# Reading a nanobody interface with Immunity protein 50

The starting design is a nanobody that sets all three CDR loops and some framework against its target, Immunity protein 50 from Pseudomonas. All structures and outcomes here are computed predictions, not measurements.

Target sequence: MKYWNELDGSTLLNKIFSKPIKIGKIALFSLRIENDQPSINLGFDIPEFPDILPEKWKNKGYNTCRIGITCNEISNLKIHNLPTHEIFALEIKNENTHFKLEAKSKSAIMTFSAKFVSLNGPSVYINGPDDYYF

Starting design: QVQLVESGGGLVQAGGSLRLSCAASGSTEDIIQMGWYRQAPGKQRELVAAIFNNGVTNYGDFVKGRFTISRGNAKNTVYLQMNSLSVEDTAVYYCAALEFARAGRNRLYWGQGTQVTVSS

Numbering is sequential along each chain, not an antibody scheme, and residues are the binder's unless called the target's.

In CDR1, D30 forms a salt bridge with target K25. CDR2 lies against target F49, D51 and N63, while CDR3 reaches target A27, P47, H85 and N127. The framework meets target Y133 and F134.

## CDR2 and target F49

Problem: A50 makes no lasting contact with the target. Does A50N make the binder less sticky?

Solution: No, it is predicted to be about equally sticky. Asparagine finds no steady partner either. The starting design remains the parent, the best design so far, on which each variant is built.

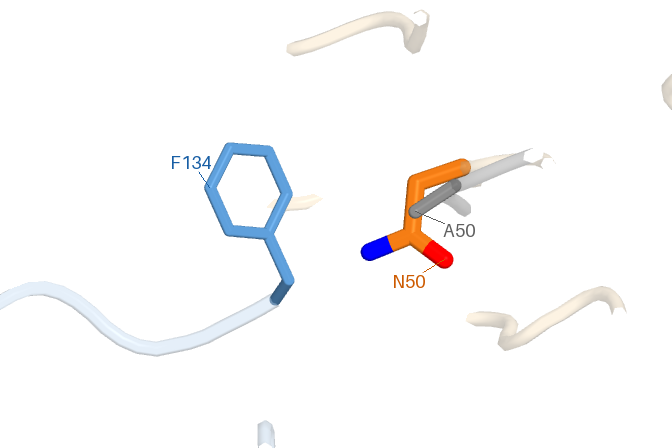
A50N near target F134, with the old side chain gray, the new one orange and the target blue. In every panel, a dashed line is a polar contact in that particular model; only those that persist from model to model count as bonds in the text.

Problem: F52 rests against target F49 and N63. Should F52L be a priority to make?

Solution: Yes, predicted binding rises, and this variant becomes the parent. Leucine keeps both partners. N54 gains a hydrogen bond to the target P50 backbone, and the G104 backbone gains one to target Y125, though V56 leaves target D51. The smaller side chain may let the loops settle better.

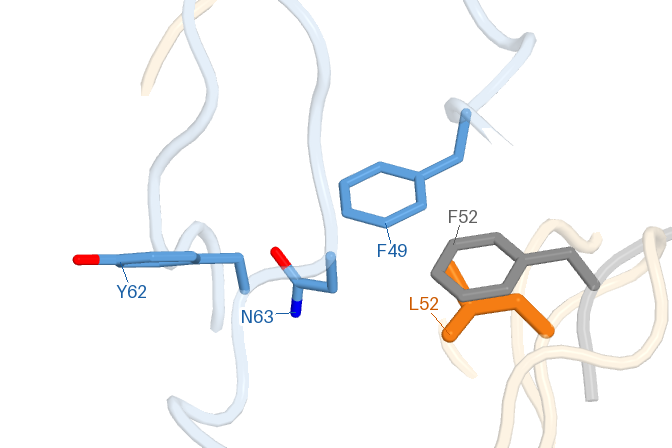
F52L with target F49, Y62 and N63.

## CDR3, CDR1 and the patch around target P47

Problem: F100 touches target I26, A27, D45, I46, P47 and I87. How would you describe the impact of F100I on binding?

Solution: Strongly negative, by prediction, so the parent stays. Isoleucine loses target I26 and I87, and N54 leaves target D51. A shorter, branched side chain probably cannot span this largely hydrophobic patch.

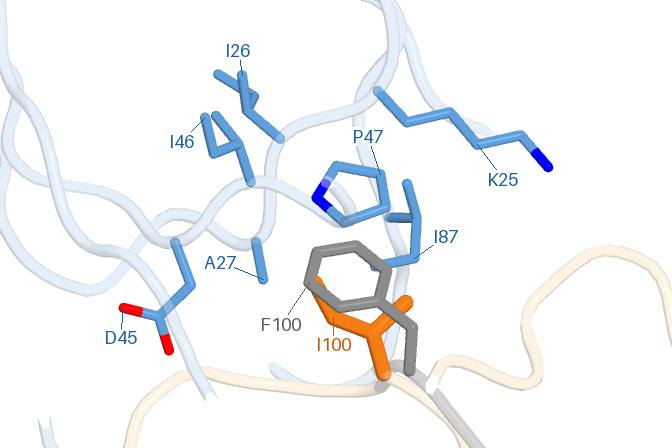
F100I with target I26, A27, D45, P47 and I87.

Problem: I32 leans on target P47, and the R105 backbone hydrogen-bonds to target N127. Do I32N and R105S together make the binder less sticky?

Solution: Yes, it is predicted to be far less sticky, and neither is kept. N32 only grazes target P47, S105 has no steady partner, and A103 leaves target F29. Lost hydrophobic packing or a disturbed CDR3 could be responsible; the mutations' effects cannot be separated.

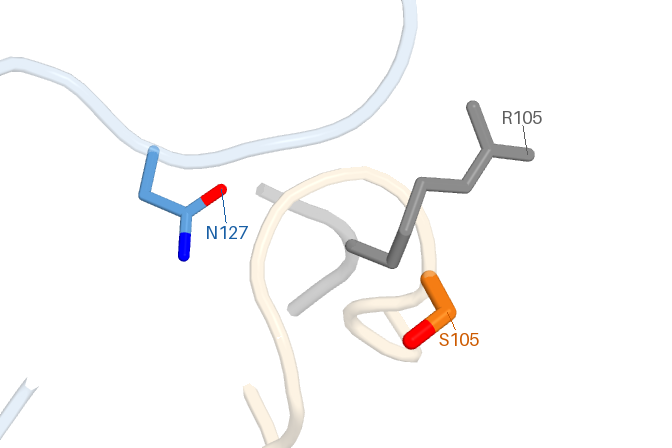
R105S with target N127.

Problem: A101 only brushes target I87. Does A101Y deserve priority?

Solution: Yes, computed binding rises, and Y101 joins the parent. Tyrosine also just brushes target I87, so its own contacts do not explain the gain. A new hydrogen bond from the G104 backbone to target N127 suggests an effect on loop shape.

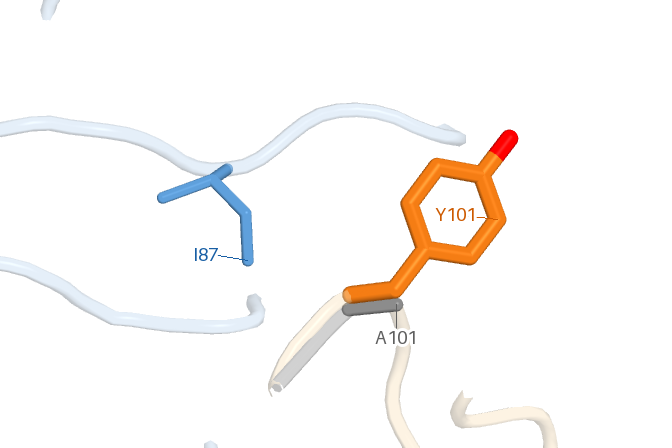
A101Y with target I87.

## Target N63, the N127 loop and their surroundings

Problem: L52 contacts target F49 and N63, while L98 skims target N63, N127 and G128. What is the impact of L52F with L98R?

Solution: Negative for predicted binding, so both are dropped. F52 keeps the same partners, and R98 hydrogen-bonds to the backbones of target N63 and N127, but Q33, N54 and R102 each lose a hydrogen bond. Undoing F52L is a plausible cause, though this pair cannot establish it.

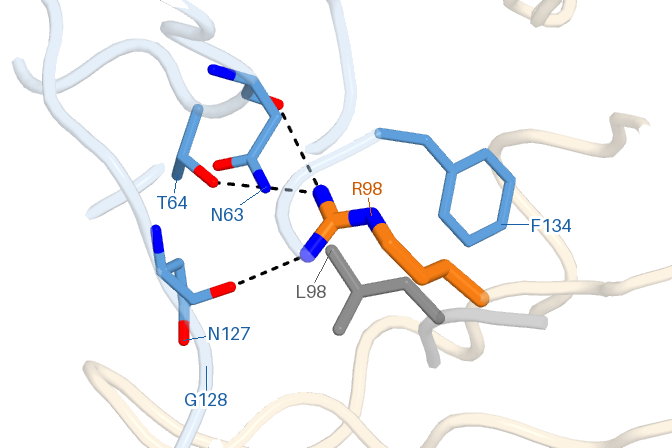
L98R with target N63, T64, N127, G128 and F134.

Problem: N54 hydrogen-bonds to the backbones of target F49 and P50, and L108 sits on target P129. Is the variant with N54S and L108Y less sticky?

Solution: No, it is predicted to be stickier, and both mutations carry forward. S54 trades its hydrogen bonds for contact with target D51. Y108 covers target G128 and P129 and hydrogen-bonds to the target N127 backbone, while three other CDR3 residues lose bonds to that asparagine. Tyrosine's ring and hydroxyl seem suited to this loop, but either mutation could supply the gain.

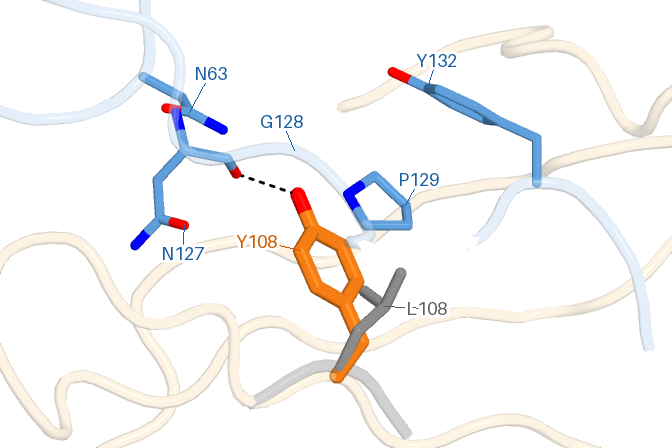
L108Y with target N127, G128 and P129.

Problem: F100 now touches target K25 as well as I26, A27, D45, I46, P47 and I87. Should F100L be prioritized?

Solution: No, predicted binding falls, and F100 stays. Leucine holds target I87 but loses target K25 and I26. The binder shifts, and a new salt bridge from R107 to target D45 does not make up the difference. Both aliphatic replacements lose target I26, suggesting that the ring's reach matters.

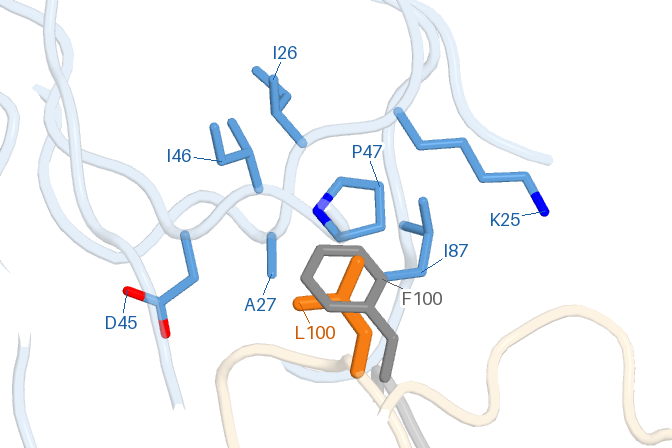
F100L with target K25, I26, A27, P47 and I87.

Problem: L98 now lies against target N127. How does L98R alone affect binding?

Solution: Negligibly, by prediction, and the parent is unchanged. Arginine hydrogen-bonds to target T64 and the target N63 backbone. The cost of stripping water from its charge may offset those bonds.

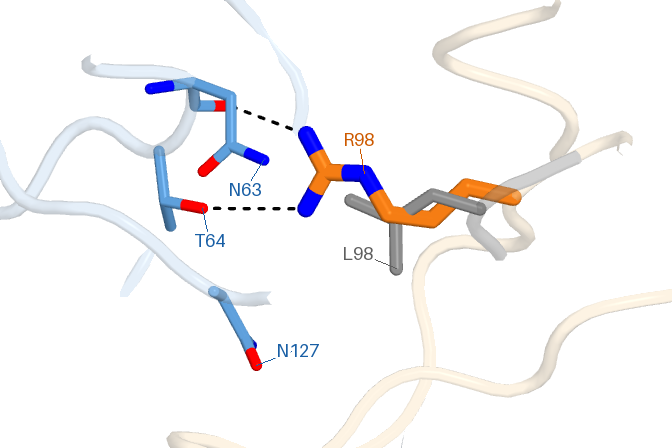
L98R with target N63, T64 and N127.

Problem: L98 touches target N127, and the G104 backbone hydrogen-bonds to target Y125. Does L98R with G104E make the binder less sticky?

Solution: Yes, the modelled binder is less sticky, and the pair is set aside. R98 again bonds to target N63 and T64, but E104 has no lasting contact and A103 leaves target A27. Since L98R alone changes little, G104E is the likely cause, perhaps through added charge or lost glycine flexibility.

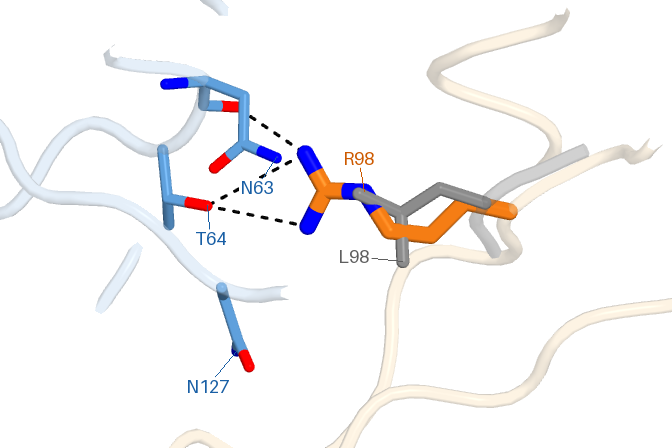
L98R, in the variant with G104E, beside target N63, T64 and N127.

## The CDR3 tip and target H85

Problem: R102 lies against target H85. Is R102A worth prioritizing?

Solution: There is no particular reason to; predicted binding is about the same, and R102 stays. Alanine still touches target H85, so the long, charged side chain seems dispensable. The bond from G104 to target Y125 disappears without evident cost.

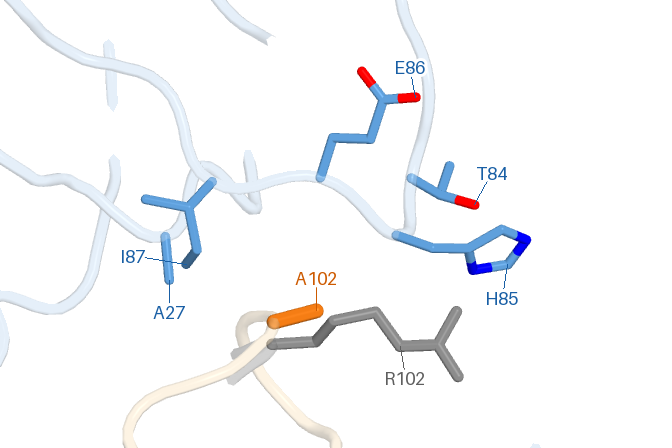
R102A with target T84, H85, E86 and I87.

Problem: A103 nestles against target A27 and F29. How would you describe the impact of A103D?

Solution: Strongly negative for computed binding, so alanine stays. Aspartate leaves both partners for target H85, G104 loses its bond to target Y125, and N106 no longer packs against target N127. A carboxylate probably suits this hydrophobic spot poorly, especially with target D45 nearby.

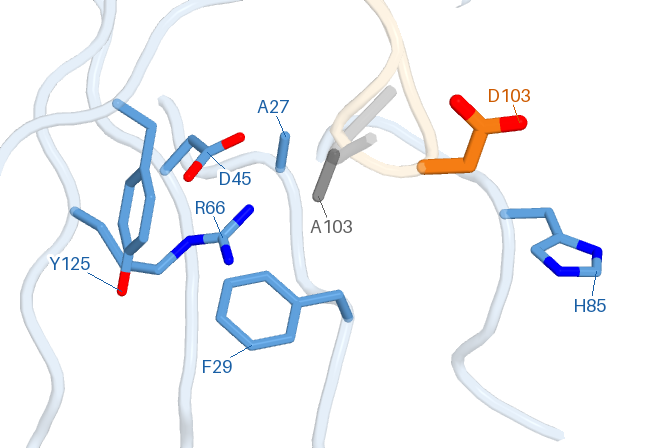
A103D with target A27, F29, D45, H85 and Y125.

Problem: A103H replaces the same alanine beside target A27 and F29. Does the binder become less sticky?

Solution: No, it is predicted to be about as sticky, and the parent stands. Histidine only grazes target H85, and the G104 bond is again lost. Giving up alanine's contacts is thus tolerable, which points to charge as aspartate's likely problem.

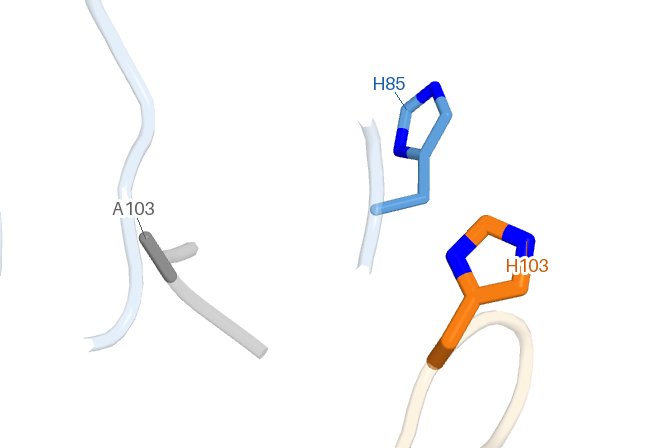
A103H near target H85, with the old binder laid onto the new pose.

## The flanks at target L53 and P129

Problem: V56 contacts target F49 and L53. Should V56I move up the queue?

Solution: Not particularly; expected binding hardly changes, and valine stays. Isoleucine keeps both partners and adds target D51, while N58 loses its hydrogen bond to the target G61 backbone. Either branched hydrophobic residue appears adequate.

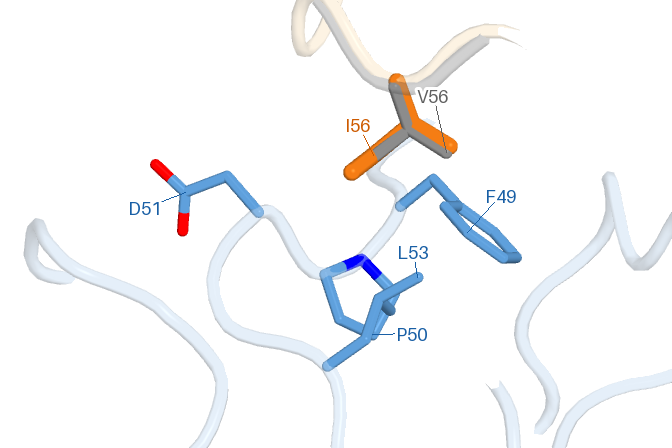
V56I with target F49, P50, D51 and L53.

Problem: Y108 covers target G128 and P129 and hydrogen-bonds to the target N127 backbone. What is the impact of Y108I?

Solution: Negative for predicted binding, so tyrosine stays. Isoleucine retains only target P129, which W110 stops touching. With neither ring nor hydroxyl, it probably cannot hold this loop as tyrosine does.

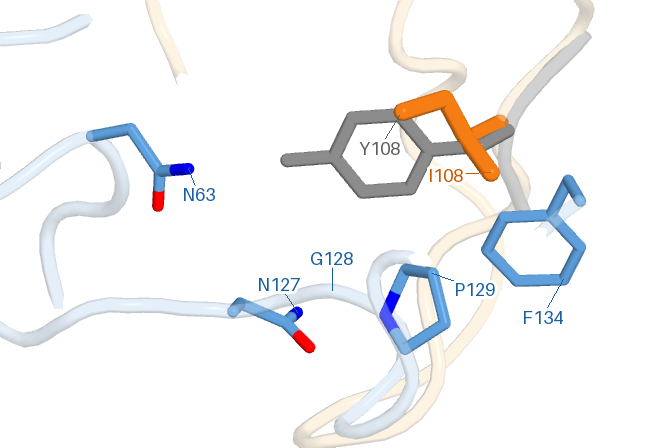
Y108I with target N127, G128 and P129.

## The whole interface

The best design carries F52L, N54S, A101Y and L108Y. It is predicted to bind far better than the start, with a confidently modelled interface.

Final design: QVQLVESGGGLVQAGGSLRLSCAASGSTEDIIQMGWYRQAPGKQRELVAAILNSGVTNYGDFVKGRFTISRGNAKNTVYLQMNSLSVEDTAVYYCAALEFYRAGRNRYYWGQGTQVTVSS

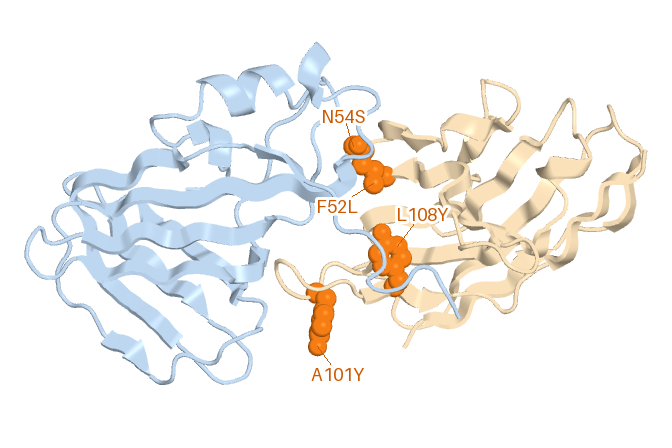
The final complex, with the target pale blue, the binder pale orange and the changed side chains as orange spheres.

The predictions favor two aromatic anchors: phenylalanine at 100, spanning target I26, P47 and I87, and tyrosine at 108, along target N127 to P129. They also prefer leucine to phenylalanine at 52, against target F49, and tyrosine to alanine at 101. Valine or isoleucine serves at 56, while serine at 54 is never tested alone.

Position 98 tolerates arginine, 102 alanine and 103 histidine, without predicted gain. The predictions argue against aliphatic replacements for either anchor, acidic residues at 103 or 104, and I32N combined with R105S.